# An antibody Fv against a Croceicoccus lipoyl-binding domain

A lone lysine sits in a loop at this site, the only basic residue on a surface of acidic side chains and hydrophobic patches. It belongs to a lipoyl-binding domain-containing protein from Croceicoccus, which was the target of a designed antibody Fv. All structures and outcomes here were computed, so experiments might tell a different story.

Target sequence: MTAVVVPADLWDDGSTAVLGTWLFSDGEQVTEGAIIAEVMRDKASYEIAAPASGTLRTHVAEDDEIALGAAIGTIE

Starting Fv: VH: EVQLVESGGGLVQPGGSLRLSCAASGFTFSSYYIHWVRQAPGKGLEWVAKIDPDDGDTYYADSVKGRFTISADTSKNTAYLQMNSLRAEDTAVYYCSRTKGYPGRGRLDYWGQGTLVTVSS VL: DIQMTQSPSSLSASVGDRVTITCRASQDIIYRVAWYQQKPGKAPKLLIYSARNLRSGVPSRFSGSRSGTDFTLTISSLQPEDFATYYCQQADPDQPFTFGQGTKVEIK

Predicted starting complex, target first:
């Protein structure tokens, strides 16, 4: 079981963001390295890649507020 | 409930001017780009302009640059399209719509019912 | 500007048919495509965003897919309320939005 984490250094001012889009649904199979989510801060977007292959479990909904370093899901 | 309501359409002669309004309700106005999209009779959709009401940044299609001005009044939750030097090819139904104010969400999720602009001699 | 080349321009189909509409982007836009349905006299309605994501409340018979710069809207079993015109849209917010020319789906 591997956490899907917003990298702590993705932007440099420590501000919070929102989960913009899940590109895969809860329960879908994902491959390591596939882009599975997009997070949004101000007027910028950042792609989040799957850290491993397996079944995606989403822990936040689109538009939920998230922070750098937050776990937004898991790969089982 | 999210609503967008366009008004101000009508008949105008070539070279004339018209101002459209887009009244918004049911969402935080400053968190969304407001867009104008038009559709000539029997034709497809054409994006016209957008504004970020939070900072006032504006963007235009090449076909309308220098003639149209988009603006917003956040105290009234309303966007405007000032159309000058109108041409026959500007005849269309004008819709307003919105996108969330960050780049990964370029989806126009709610649209008004549109207002008709006819440019004819 | 990024062109979206949509085909076919029209098609005739019967209730229950599988319908496929395609859209090709003139350059790589990753997943940044939306699909809209428009009925006569009405505003467009968002069906699909980010190439594959079904908007809440849209029936599951609608689906989207991507292969490179080719994007597909599929209606798995056409229903009477699906007779409409469909548009793809290039959705990169750093570019002027552009729409495909539309596909009119008519009763056979």
């Amino acid at each position: 079981m591997t956490a899907v984490v917003v990298p702590a250094d993705l932007w440099d001012d420590g501000s919070t963001a929102v989960l913009g889009t899940w590109l895969f649904s809860d329960g879908e199979q994902v491959t390591e390295g596939a882009i599975i989510a997009e997070v949004m801060r101000d007027k910028a977007s950042y792609e989040i890649a799957a850290p491993a292959s397996g079944t995606l479990r989403t822990h936040v909904a689109e538009d939920d507020e998230i922070a750098l370093g937050a776990a937004i899901g898991t790969i089982e | 409930e999210v609503q967008l309501v366009e008004s101000g359409g009508g008949l105008v002669q070539p070279g004339g001017s018209l101002r459209l309004s887009c009244a918004a309700s049911g969402f935080t106005f400053s968190s969304y780009y407001i867009h104008w999209v038009r559709q000539a009779p029997g034709k497809g959709l054409e994006w016209v302009a957008k504004i970020d009401p939070d900072d006032g940044d504006t963007y235009y299609a090449d076909s309308v640059k220098g003639r149209f001005t988009i603006s917003a009044d956040t105290s009234k939750n309303t966007a405007y399209l000032q159309m000058n030097s109108l041409r026959a090819e500007d005849t269309a139904v004008y819709y307003c719509s919105r996108t969330k104010g960050y780049p990964g969400r370029g989806r126009l999720d709610y649209w008004g019912q549109g207002t008709l602009v006819t440019v004819s001699s | 500007d990024i062109q979206m080349t949509q085909s076919p321009s029209s098609l005739s189909a019967s209730v229950g048919d599988r319908v496929t509409i395609t859209c090709r982007a003139s350059q790589d836009i990753i997943y940044r495509v939306a699909w809209y349905q428009q009925k006569p006299g009405k505003a467009p309605k968002l069906l699909i965003y980010s190439a594959r994501n079904l908007r809440s409340g849209v029936p599951s018979r609608f689906s989207g897919s991507r292969s490179g710069t080719d994007f597909t809207l599929t209606i798995s079993s056409l229903q009477p309320e699906d007779f409409a015109t469909y548009y793809c849209q290039q959705a990169d917010p750093d570019q002027p939005f552009t729409f495909g020319q539309g596909t009119k789906v008519e009763i056979k």

Heavy- and light-chain residues carry the prefixes H: and L:, and target residues carry none. Numbering runs sequentially along each chain rather than by an antibody scheme.

In the starting model, H:D52 and H:D55 formed salt bridges with that lysine, K43. Basic residues of CDR-H3 met E62 and D63, while those of the light chain met E28 and E38. Each mutant was made from, and compared with, the best design so far, called the reference.

## 1. H:G101D

H:G101, in CDR-H3, only grazed D42. With aspartate there, the mutant ranked worse and was set aside. It yielded no dependable pose, so the cause remained uncertain, although the short acidic side chain may have suited this part of the loop poorly.

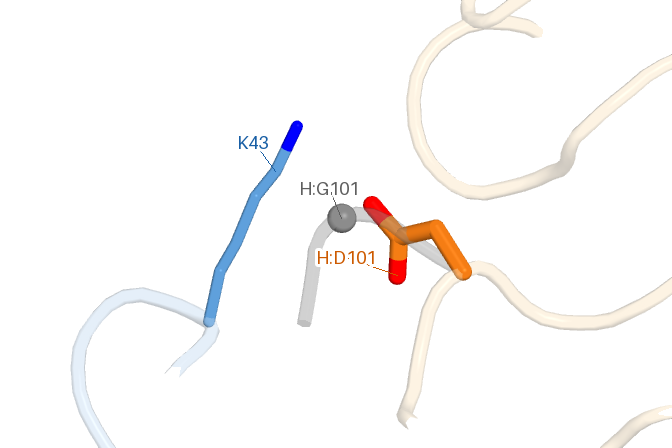
H:G101D is shown with target K43, with the old side chain gray, the new one orange and target residues blue. These views use one predicted model apiece and draw its polar contacts as dashes; a bond that most other predictions lack is treated as absent in the text.

## 2. H:D55M

H:D55, in CDR-H2, formed a salt bridge with K43. Methionine was predicted to impair binding, and the reference stood. The mutant could not be placed reliably, but a neutral, hydrophobic side chain cannot pair with lysine's charge, which probably accounted for the loss.

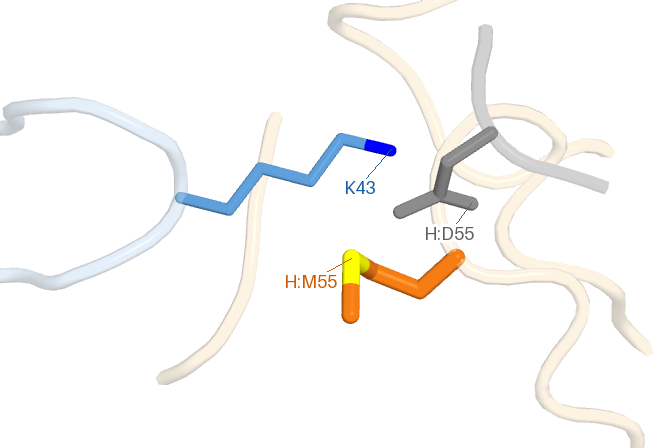
H:D55M is shown with target K43.

## 3. L:Y31R

L:Y31, in CDR-L1, lay against L23 and E38 and hydrogen-bonded to E38 and E47. The change to arginine was predicted to improve binding, and this mutant became the reference.

L:R31 formed a salt bridge with E28, hydrogen-bonded to the L23 backbone and rested against L23 and F24. Arginine probably suited this spot because its long stem can lie along hydrophobic residues while its charged tip reaches a carboxylate. Around it, L:I30 gained contact with I35, L:S50 with L23 and H:R105 with E62. Hydrogen bonds from L:Y49 to E62 and from L:R52 to the L23 backbone were lost.

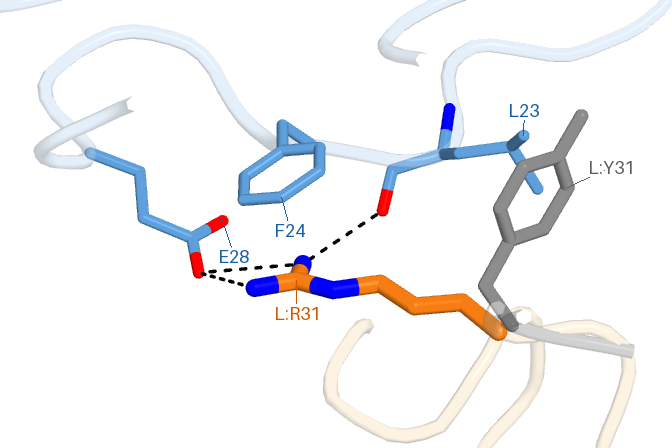
L:Y31R is shown with target L23, F24 and E28, the old binder superimposed on the new pose.

## 4. H:R105Y + L:R32K + L:S50D

H:R105, in CDR-H3, made salt bridges with E62 and D63 and a hydrogen bond to the G20 backbone. L:R32, in CDR-L1, paired with E38 and E47, and L:S50, in CDR-L2, touched L23. The mutant ranked far worse and was dropped.

No trustworthy pose emerged. Removing a positive charge and adding a negative one plausibly clashed with this acidic surface, but the edits could not be judged separately.

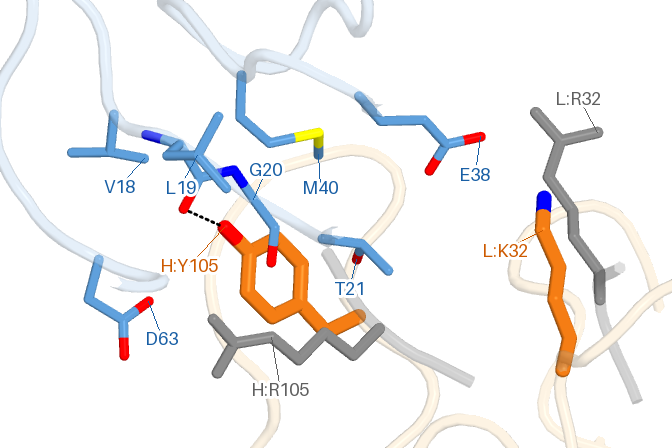
H:R105Y and L:R32K are shown with target V18, L19, G20, T21, E38, M40 and D63.

## 5. L:N53K

L:N53, in CDR-L2, hydrogen-bonded to S25 and the W22 backbone. Lysine was predicted to boost binding, and the edit was carried forward alongside L:Y31R.

L:K53 kept the backbone bond and lay against W22 and S25, while H:Y102 lost contact with D42. No new salt bridge appeared. The gain may have come from the longer side chain's packing, helped by extra positive charge facing an acidic target.

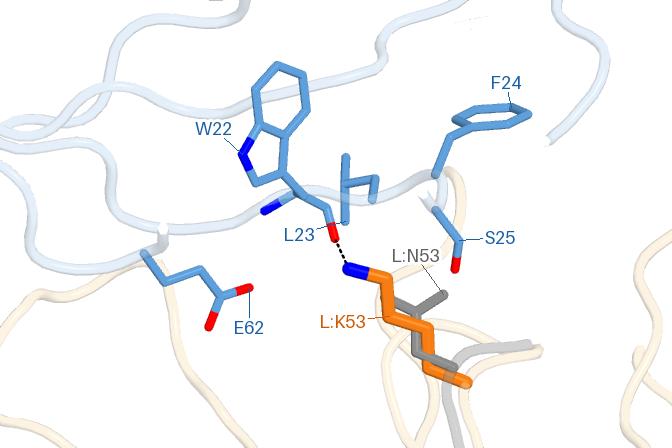
L:N53K is shown with target W22, L23, F24, S25 and E62.

## 6. L:R31Y

This edit restored tyrosine in place of L:R31, which engaged L23, F24 and E28. The reversal ranked far worse, so arginine stayed.

Tyrosine kept only the packing against L23. L:I30 and L:S50 also lost their contacts, although L:R52 regained its bond to the L23 backbone. Together with the forward edit, this suggested that arginine both supplied a useful charge and helped seat the neighboring light-chain residues.

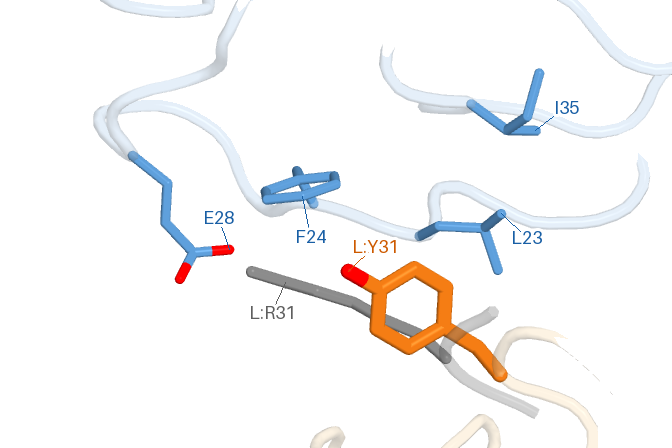
L:R31Y is shown with target L23, F24, E28 and I35.

## 7. H:K100R + H:G104L + H:R105S

All these edits fell in CDR-H3. H:K100 lightly touched D63, H:G104 brushed T21, E38 and M40, and H:R105 engaged G20, E62 and D63. The combination was predicted to diminish binding sharply and was discarded.

Its placement was too uncertain to read contacts from. Serine could not have kept the salt bridges of H:R105, a plausible cost, though the other edits may have contributed.

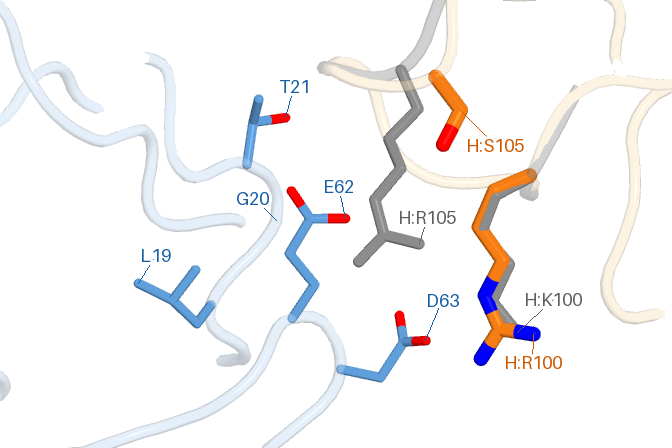
H:R105S and H:K100R are shown with target L19, G20, T21, E62 and D63, the mutant superimposed on the earlier design's pose.

## 8. H:K100R + H:P103I + H:G104L

H:P103 rested on M40, while H:K100 and H:G104 made the same faint contacts as before. This mutant ranked far worse, leaving the reference unchanged.

Again the model gave no reliable arrangement. H:R105 was retained here, so this decline needed another explanation. Replacing adjacent proline and glycine residues, both strong influences on backbone shape, may have disturbed the loop.

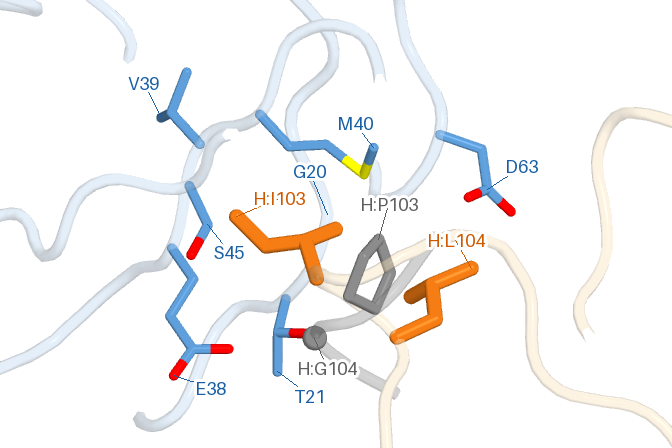
H:P103I and H:G104L are shown with target G20, T21, E38, V39, M40, S45 and D63.

## 9. H:P103I

Here only the proline resting on M40 was replaced. Isoleucine was predicted to impair binding and was not kept.

H:I103 lay against K43 instead of M40, while L:I30 lost its packing with L23 and L:K53 its packing with W22. In this setting, the edit seemed to shift the fit at the light chain's expense.

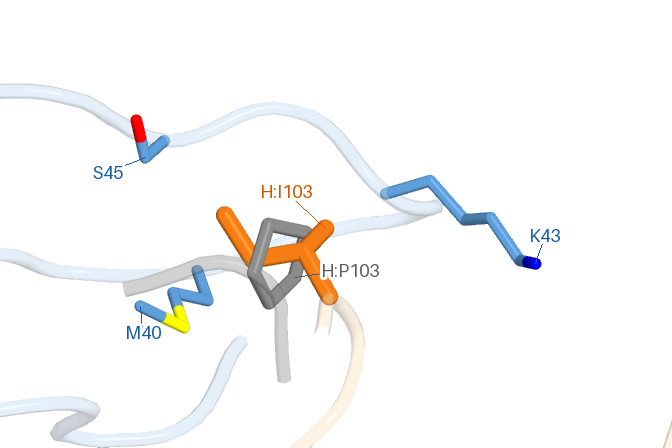
H:P103I is shown with target M40, K43 and S45.

## 10. H:D55N + L:S50F + L:D94N

H:D55 paired with K43, L:S50 touched L23, and L:D94, in CDR-L3, had no persistent contact. The mutant ranked far worse and was not adopted.

No credible pose was found. Asparagine, like methionine earlier, removed a charge that faced K43, and phenylalanine may have crowded L23. Neither explanation was isolated.

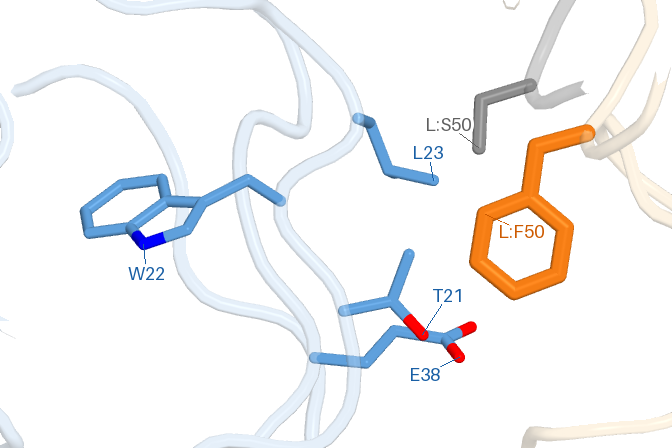
L:S50F is shown with target T21, W22, L23 and E38.

## 11. H:G104L

H:G104 only skimmed T21, E38 and M40. With leucine as the sole edit, predicted binding was essentially unchanged, and the reference was retained.

H:L104 settled against M40. H:Y102 gained a hydrogen bond to the M40 backbone and contact with D42, and H:P103 reached V18. However, L:S50 lost L23 and L:K53 lost its packing with S25, so the gains and losses apparently cancelled.

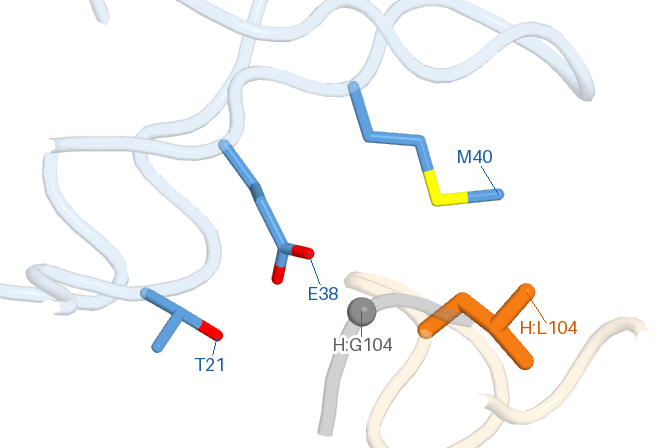
H:G104L is shown with target T21, E38 and M40.

## 12. H:G101E + H:P103I + L:P93H

H:P103 lay on M40, whereas neither H:G101 nor L:P93, in CDR-L3, held a lasting contact. Together these edits were predicted to improve binding, and the mutant became the reference.

CDR-H3 now met the target differently. H:I103 lay against E62 and D63, H:G104 made a backbone-to-backbone hydrogen bond with G20, and H:Y102 regained D42. H:R105 gave up its bonds to G20, E62 and D63 for a salt bridge with E38.

H:E101 and H:H-chain neighbors aside, the gain could not be traced to one edit: neither H:E101 nor L:H93 touched the target steadily, and H:P103I alone had ranked worse. The combination may have favored a new loop arrangement. It also showed that an acid at H:101 was acceptable in this setting, despite the earlier aspartate result.

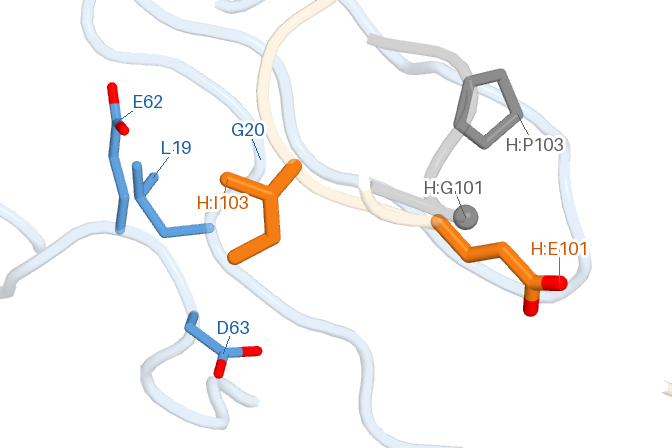
H:P103I and H:G101E are shown with target L19, G20, E62 and D63, the old binder superimposed on the new pose.

## 13. H:Y33V + H:K100R + H:G104L

H:Y33, in CDR-H1, grazed K43. H:K100 now formed a salt bridge with D63, and the H:G104 backbone hydrogen-bonded to G20 and T21. The mutant ranked far worse and was set aside.

H:R100 kept the salt bridge, but H:V33 and H:L104 made no stable contact. H:I103 also lost D63, and L:I30 lost L23. The missing backbone bonds were a likely cost, though this mutant alone could not apportion it.

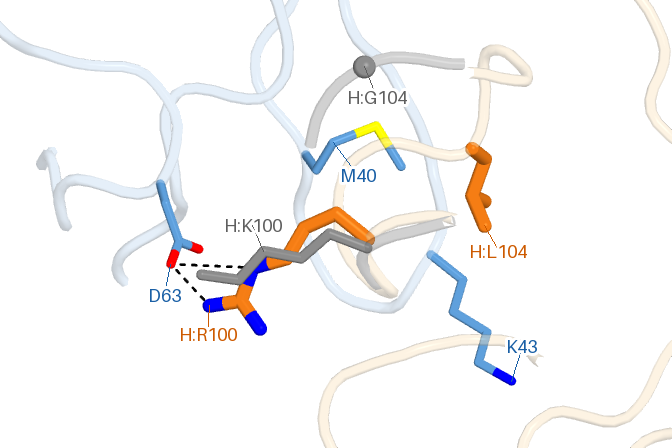
H:G104L and H:K100R are shown with target M40, K43 and D63, the old binder superimposed on the new pose.

## 14. H:G104L

Leucine alone replaced H:G104, whose backbone was bonded to G20 and T21. This time the edit was predicted to diminish binding, and glycine stayed.

H:L104 lay against M40 and K43 without those bonds, while H:Y102 lost D42 and H:I103 lost D63. Leucine had been tolerated when glycine merely skimmed the surface. Once the backbone sat close to the target's strand, there was probably no room for a bulky side chain.

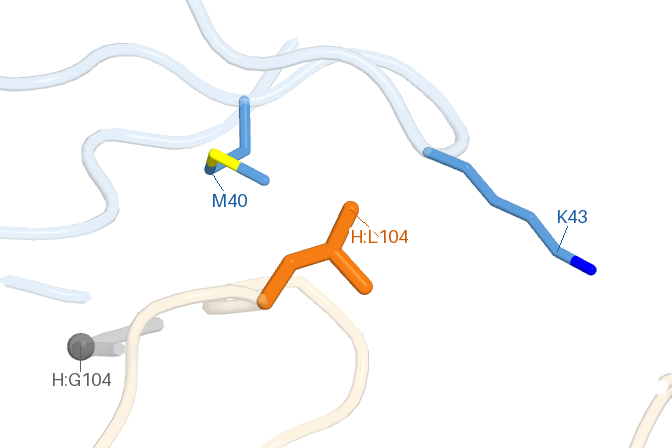
H:G104L is shown with target M40 and K43, the old binder superimposed on the new pose.

## 15. H:K100R

H:K100 formed a salt bridge with D63. Arginine in its place ranked worse, so lysine was retained. The salt bridge persisted, and the contacts did not explain the difference.

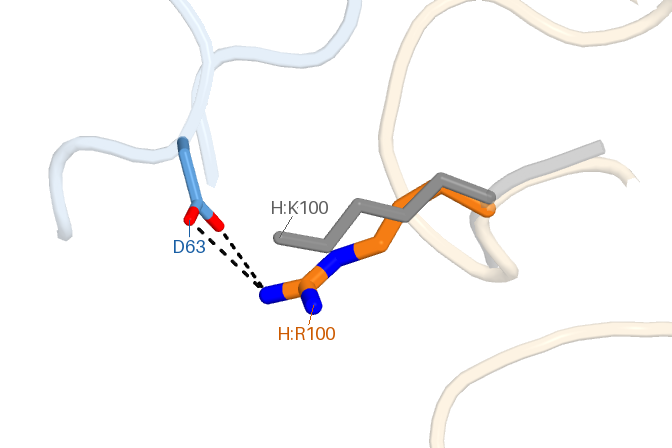
H:K100R is shown with target D63.

## The resulting design

The best design was mutant 12, which carried H:G101E + H:P103I + L:Y31R + L:N53K + L:P93H. It ranked far better than the start, and its interface was predicted with moderate confidence.

Final Fv: VH: EVQLVESGGGLVQPGGSLRLSCAASGFTFSSYYIHWVRQAPGKGLEWVAKIDPDDGDTYYADSVKGRFTISADTSKNTAYLQMNSLRAEDTAVYYCSRTKEYIGRGRLDYWGQGTLVTVSS VL: DIQMTQSPSSLSASVGDRVTITCRASQDIIRRVAWYQQKPGKAPKLLIYSARKLRSGVPSRFSGSRSGTDFTLTISSLQPEDFATYYCQQADHDQPFTFGQGTKVEIK

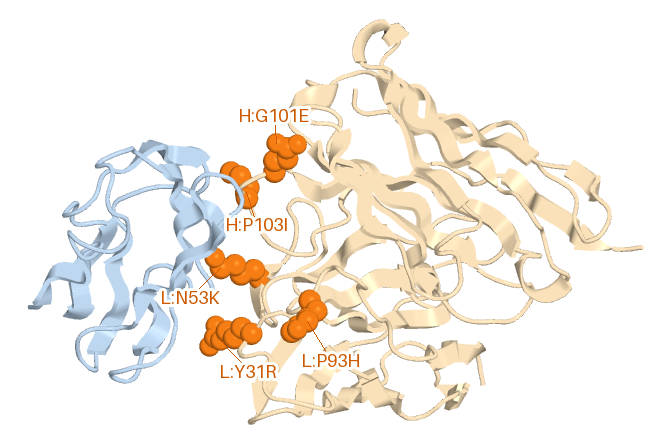
The whole final complex is shown with the target pale blue, the binder pale orange and the side chains that differ from the start as orange spheres.

## What the target wants from a binder

The predictions favored basic side chains across the acidic surface: L:R31 and L:R52 at E28, L:R32 at E38 and E47, H:R105 at E38, H:R107 at E62 and H:K100 at D63. K43 called for the opposite charge, supplied by H:D52, H:D55 and H:D57.

Along W22 to S25, the models preferred the long side chains of L:R31 and L:K53, which combined packing with hydrogen bonds to the target's backbone. H:Y102 covered V18 and M40, and L:I30 covered L23 and I35. In the final CDR-H3 arrangement, glycine at H:104 let the backbone meet G20 and T21, while isoleucine at H:103 was favored only together with H:G101E + L:P93H.

The predictions argued against neutralizing H:D55, returning L:R31 to tyrosine, swapping H:K100 for arginine, or adding bulk at H:104 once its backbone was engaged. Replacing H:R105 also looked risky, although it was tested only alongside other edits.